Biochemist: The target is an ArsR/SmtB family transcription factor from Clostridium algidicarnis: MNFIDKLINYFKLLSDETRLRIMVLLFHNEFCVCQICGITGISQPNVSKHLARLRDMGLVKDERKEQYTFYSLNIKDKLFENILEDIVTSVNDYPTLKSDKEKSKAAAKYIELTSMH

The starting binder is an antibody Fv: VH: QVQLVQSGAEVKKPGASVKVSCKVSGYKGIGNWIHWVRQAPGKGLEWMGGFRLNSGRAIYAQKFQGRVTMTEDTSTDTAYMELSSLRSEDTAVYYCATLKVLTSPIDDNMPWGQGTLVTVSS VL: QSVVTQPPSVSAAPGQKVTISCSGSSSNIGRLYVSWYQQLPGTAPKLLIYDDKDRPSGIPDRFSGSKSGTSATLGITGLQTGDEADYYCGTLDANTKAVVFGGGTKLTVL

Where do they meet?

Structural biologist: Every structure and binding outcome here comes from a prediction model, not a measurement. Numbering is sequential along each chain; binder residues are marked heavy or light, and unmarked ones are the target's. The heavy chain meets hydrophobic F27, L73 and I75, the loop at H28 and N29, and acidic E81 and E85. The light chain faces N92, D93, K101 and K105.

Biochemist: What do heavy I30H and light R31W do in round one?

Structural biologist: They are predicted to impair binding. Histidine keeps isoleucine's packing and hydrogen-bonds to E81, but loses a backbone bond to F27. Tryptophan rests against T89, giving up arginine's salt bridge with D93.

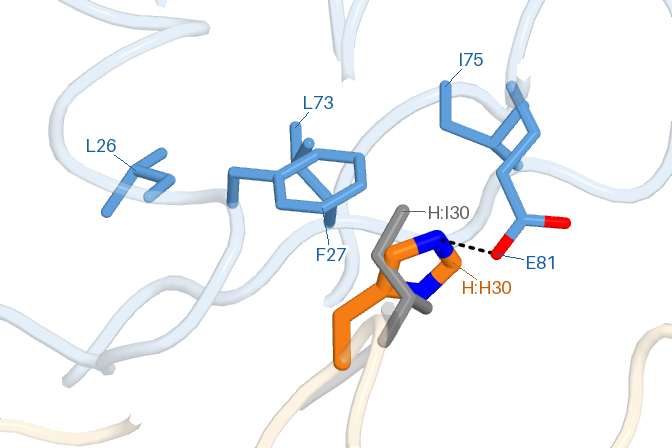
Heavy I30H near F27, L73, I75 and E81, with the old side chain gray, the new one orange and target residues blue. Dashes in these pictures mark polar contacts in a single prediction; the description keeps to bonds found in a majority of the models.

Biochemist: From the start again, heavy S104Q with light D51I and D54W?

Structural biologist: That design is less likely to bind, by the model. Glutamine trades a backbone bond to H28 for bonds to K101 and the target's S104. Both aspartates' salt bridges to K105 disappear, and tryptophan packing there probably cannot compensate.

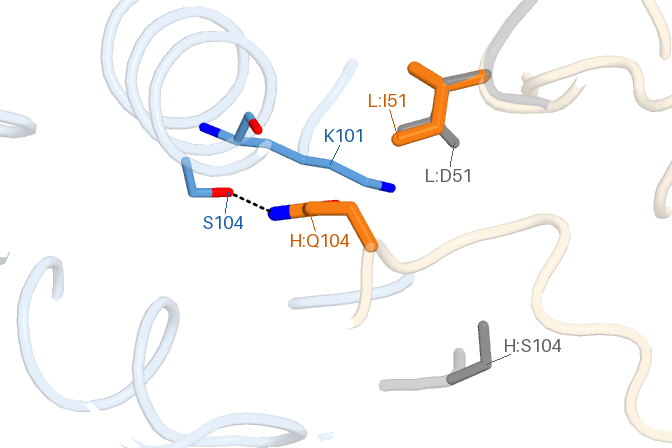
Heavy S104Q and light D51I beside target K101 and S104.

Biochemist: What about heavy G29V, G31H and T103W?

Structural biologist: The model predicts impaired binding. Tryptophan reaches V24, L25 and V88, while valine finds no lasting partner. Histidine settles against F27 and L73 as heavy I30 loses both, suggesting competition for one patch.

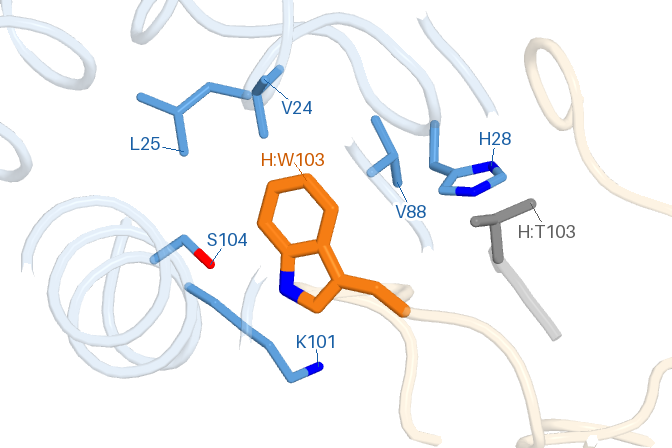
Heavy T103W among V24, L25, V88 and K101.

Biochemist: And heavy R57K, V101F and P105R?

Structural biologist: These are predicted to improve binding, and become the baseline. Lysine keeps the E85 salt bridge, phenylalanine makes no stable contact, and the new arginine lies against H28, which proline only grazed. Heavy G31 and S104 gain hydrogen bonds to that target loop, while heavy I30 loses two. No single mutation can take the credit.

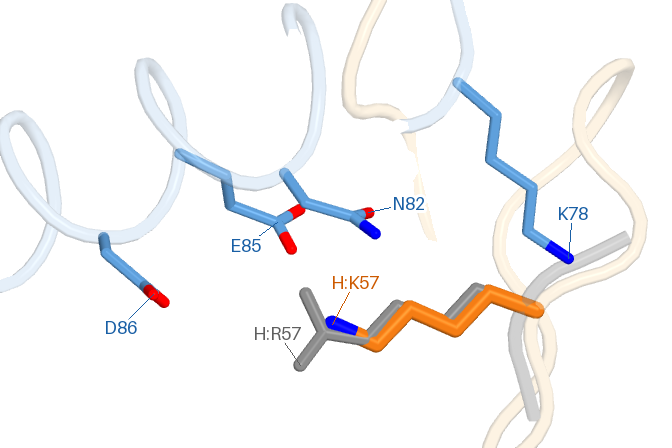
Heavy R57K near N82 and E85.

Biochemist: On that baseline, heavy K57L and T103Y with light D54E?

Structural biologist: Binding becomes less likely in the model. Tyrosine reaches V88, V91 and K101, and glutamate preserves the K105 salt bridge. However, leucine cannot pair with E85, and heavy S104 loses its bonds to H28.

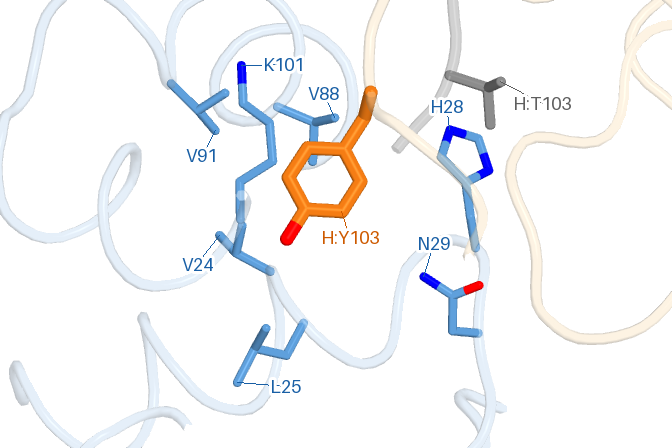
Heavy T103Y near V88, V91 and K101.

Biochemist: How do heavy R52G and S55G fare with light Y33S?

Structural biologist: They are expected to impair binding. Removing arginine erases salt bridges to E81 and E85, and the short serine loses tyrosine's hold on N92, K101 and E102. Heavy S55 had little contact to lose.

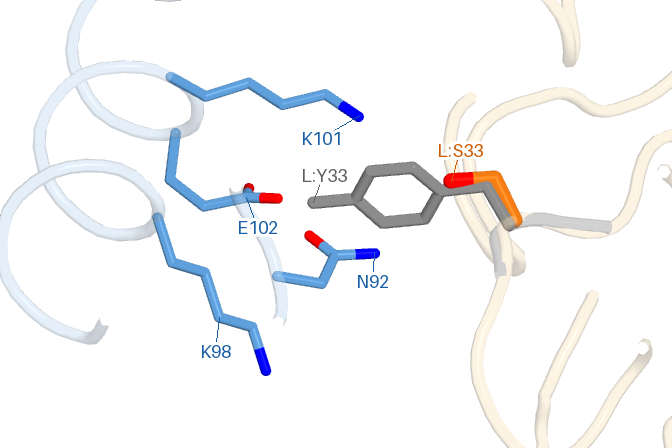
Light Y33S beside N92, K101 and E102.

Biochemist: Round seven pairs heavy R52I with light D54A. What happens?

Structural biologist: The design is far less likely to bind, by the model. Nonpolar side chains replace charged ones, removing salt bridges to E81 and E85 on one side and K105 on the other.

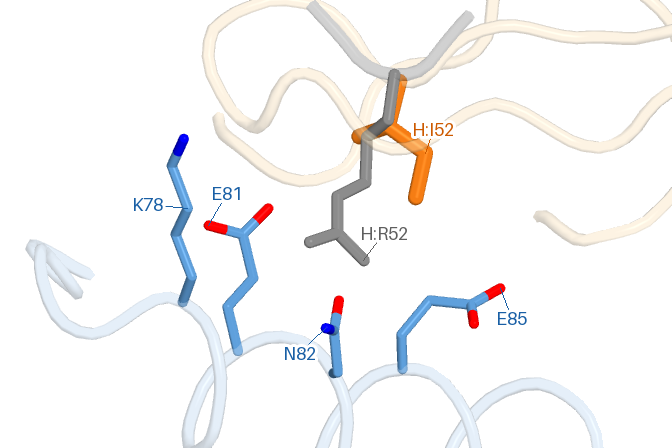
Heavy R52I facing E81, N82 and E85.

Biochemist: What about heavy W33R and L102Y?

Structural biologist: This pair makes binding more likely in the model and joins the baseline. Arginine replaces tryptophan's hydrogen bond to E85 with a salt bridge, although heavy K57 loses its own. Tyrosine lies against E85, whereas leucine only brushed H28. The two may share the work of pairing with and covering that glutamate.

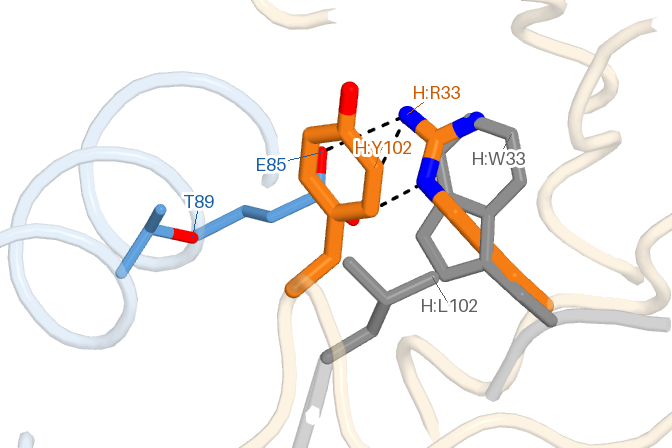
Heavy W33R and L102Y near E85 and T89.

Biochemist: From there, heavy R52K and Y102N with light L32I?

Structural biologist: They are predicted to impair binding severely. Lysine keeps both salt bridges but loses arginine's packing, asparagine leaves E85 for T89 and N92, and isoleucine has no steady partner. Heavy G31 also loses its backbone bonds. Charge alone may not suffice here.

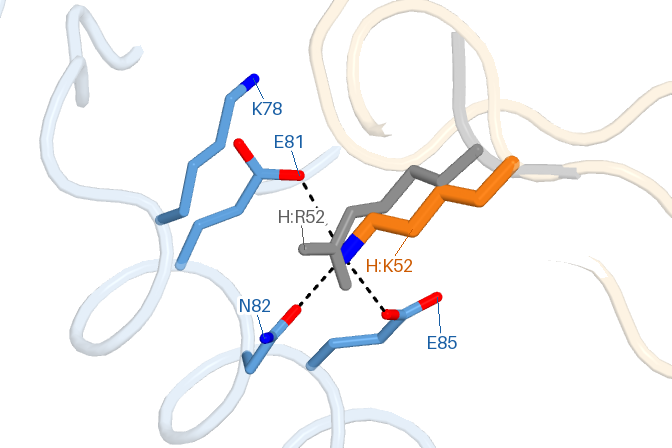
Heavy R52K beside E81, N82 and E85.

Biochemist: And heavy S104H with heavy I106Y?

Structural biologist: By the model, that variant is less likely to bind. Both positions keep their backbone bonds, and histidine adds contacts with V91 and K101. Heavy Y102 comes off E85, but the contacts offer no clear explanation.

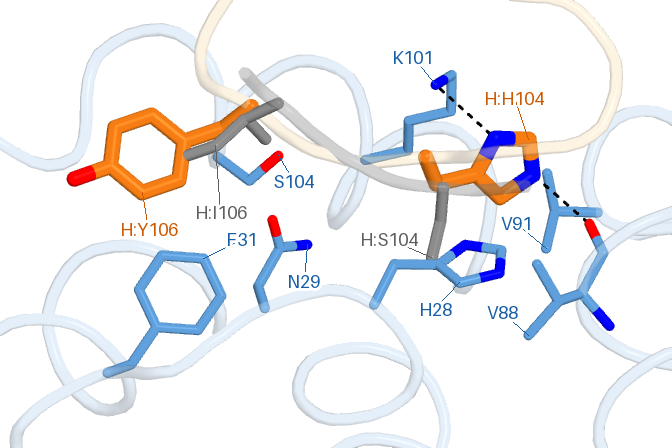
Heavy S104H and I106Y near H28, N29, F31 and V88.

Biochemist: What do light L32M and L92I do?

Structural biologist: Predicted binding is about the same, so the baseline stands. Methionine turns a glancing contact with T89 into packing, while isoleucine skims it as leucine did.

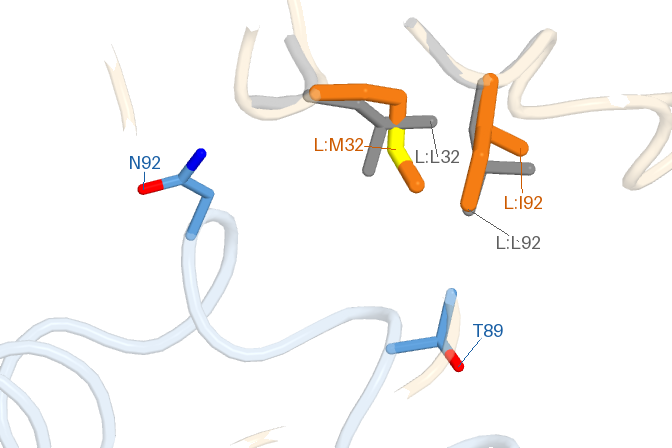
Light L32M and L92I beside T89 and N92.

Biochemist: How about heavy T103F with light R31G?

Structural biologist: The model expects sharply impaired binding. Phenylalanine nestles among V24, L25, V88 and V91, where threonine did little, but heavy S104 loses its H28 bonds and heavy Y102 leaves E85. Glycine forfeits the D93 salt bridge and a backbone bond to N92.

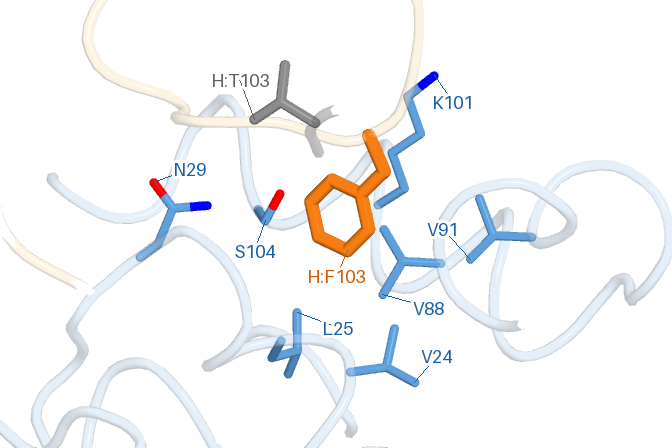
Heavy T103F among V24, L25, V88 and V91.

Biochemist: And heavy T103I with light R31Y and L32D?

Structural biologist: Binding is predicted to be much less likely. Isoleucine stays as peripheral as threonine. Tyrosine swaps the D93 salt bridge for a hydrogen bond, and aspartate bonds to N92 as light Y33 lets go of it. Heavy Y102 again leaves E85.

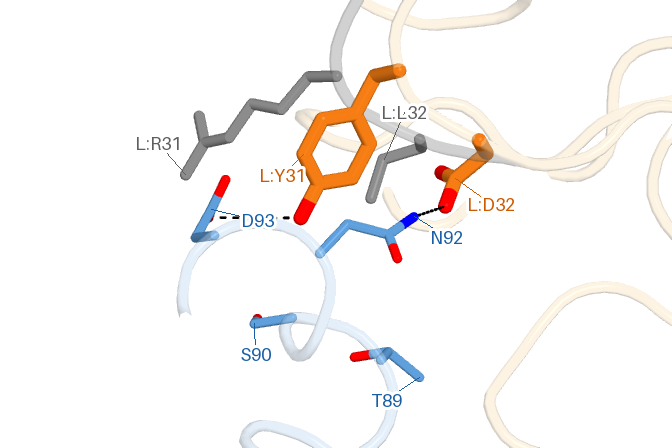
Light R31Y and L32D near N92 and D93.

Biochemist: What follows from heavy S104K and R105E with light D51V?

Structural biologist: These mutations are predicted to impair binding greatly. The binder shifts, lysine gives up serine's bonds to H28 and N29, and valine loses salt bridges to K101 and K105. Glutamate's new bond to N29 apparently cannot offset that.

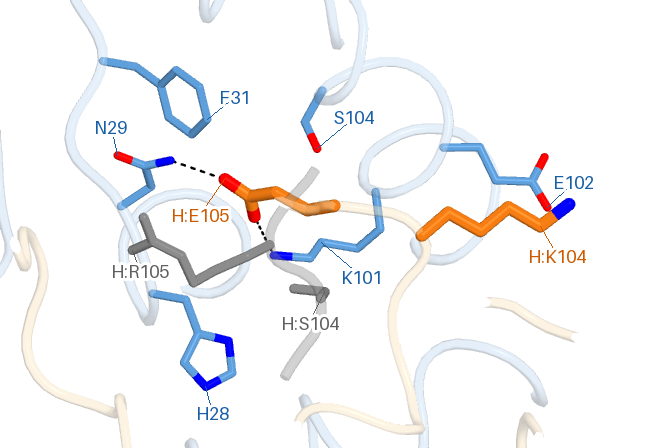
Heavy S104K and R105E near H28, N29 and E102.

Biochemist: What about heavy G31R and R52N?

Structural biologist: The model finds this design less likely to bind. Asparagine offers a hydrogen bond to E85 in place of two salt bridges. Heavy position 31 loses its backbone bond to E81, and heavy I30 leaves its hydrophobic patch, perhaps disturbed by its larger neighbor.

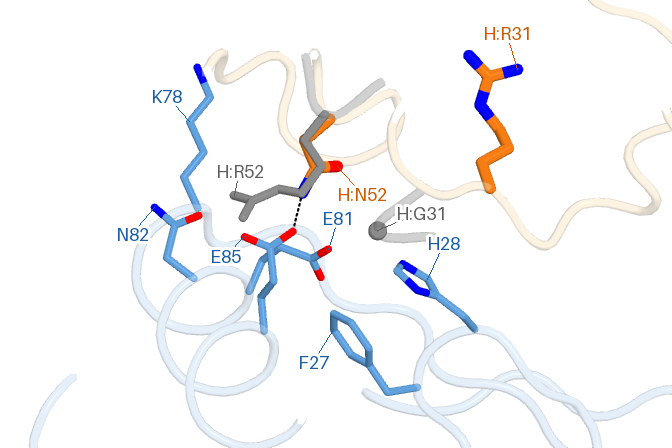
Heavy G31R and R52N near H28, E81 and E85.

Biochemist: And heavy R52F with light D54S?

Structural biologist: Predicted binding is strongly impaired. The model cannot place the binder reliably, so the new contacts are unknown. Neither replacement has the charge that paired with E81, E85 or K105.

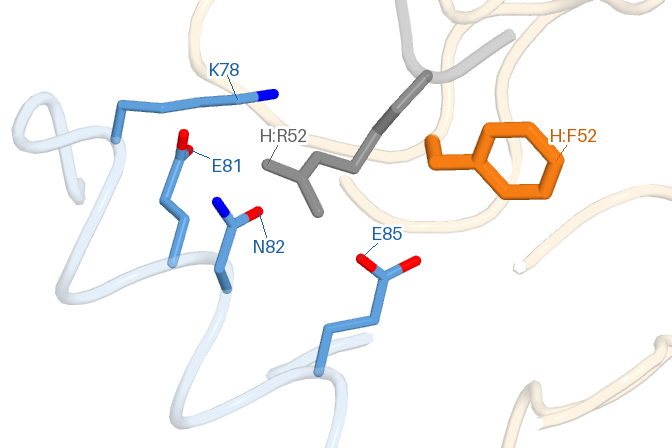
Heavy R52F with E81, N82 and E85.

Biochemist: What if heavy R52Q comes with light D51Q and D54Q?

Structural biologist: That design is far less likely to bind, by the model. Its position is too uncertain to read contacts from. Glutamine can hydrogen-bond, but cannot reproduce the salt bridges these three residues made.

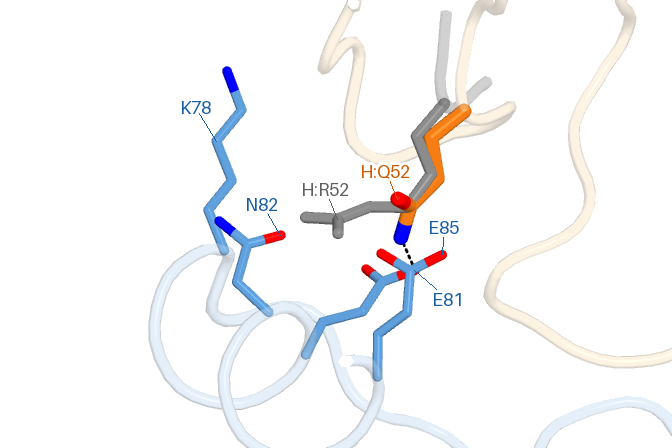
Heavy R52Q with E81, N82 and E85.

Biochemist: Which design is best overall?

Structural biologist: The baseline from round eight, carrying heavy W33R, R57K, V101F, L102Y and P105R. It has a confidently modelled interface and is predicted to be far more likely to bind than the start: VH: QVQLVQSGAEVKKPGASVKVSCKVSGYKGIGNRIHWVRQAPGKGLEWMGGFRLNSGKAIYAQKFQGRVTMTEDTSTDTAYMELSSLRSEDTAVYYCATLKFYTSRIDDNMPWGQGTLVTVSS VL: QSVVTQPPSVSAAPGQKVTISCSGSSSNIGRLYVSWYQQLPGTAPKLLIYDDKDRPSGIPDRFSGSKSGTSATLGITGLQTGDEADYYCGTLDANTKAVVFGGGTKLTVL

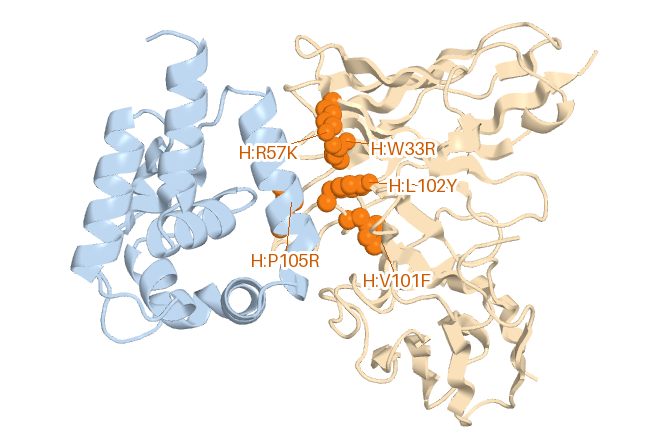
The final complex, with the target pale blue, the binder pale orange and side chains changed from the start as orange spheres.

Biochemist: So what does this target want from a binder?

Structural biologist: The predictions favor matched charges backed by packing. E81 and E85 suit arginines at heavy 33 and 52, with heavy Y102 covering E85. Every design replacing heavy R52 fares worse, even with lysine. Light R31 pairs with D93, light K53 with E102, and light D51 and D54 with the basic patch of K101 and K105. Light Y33 supplies a ring and a hydrogen bond at N92.

They also favor hydrophobic heavy I30 against F27, L73 and I75, heavy I106 against F31, and small residues at heavy 31 and 104 bonding to the H28 loop. They disfavor removing salt bridges or enlarging heavy 31, 103 and 104, where new contacts tend to come with losses elsewhere. Since every round combines mutations, these preferences for individual positions remain inferences.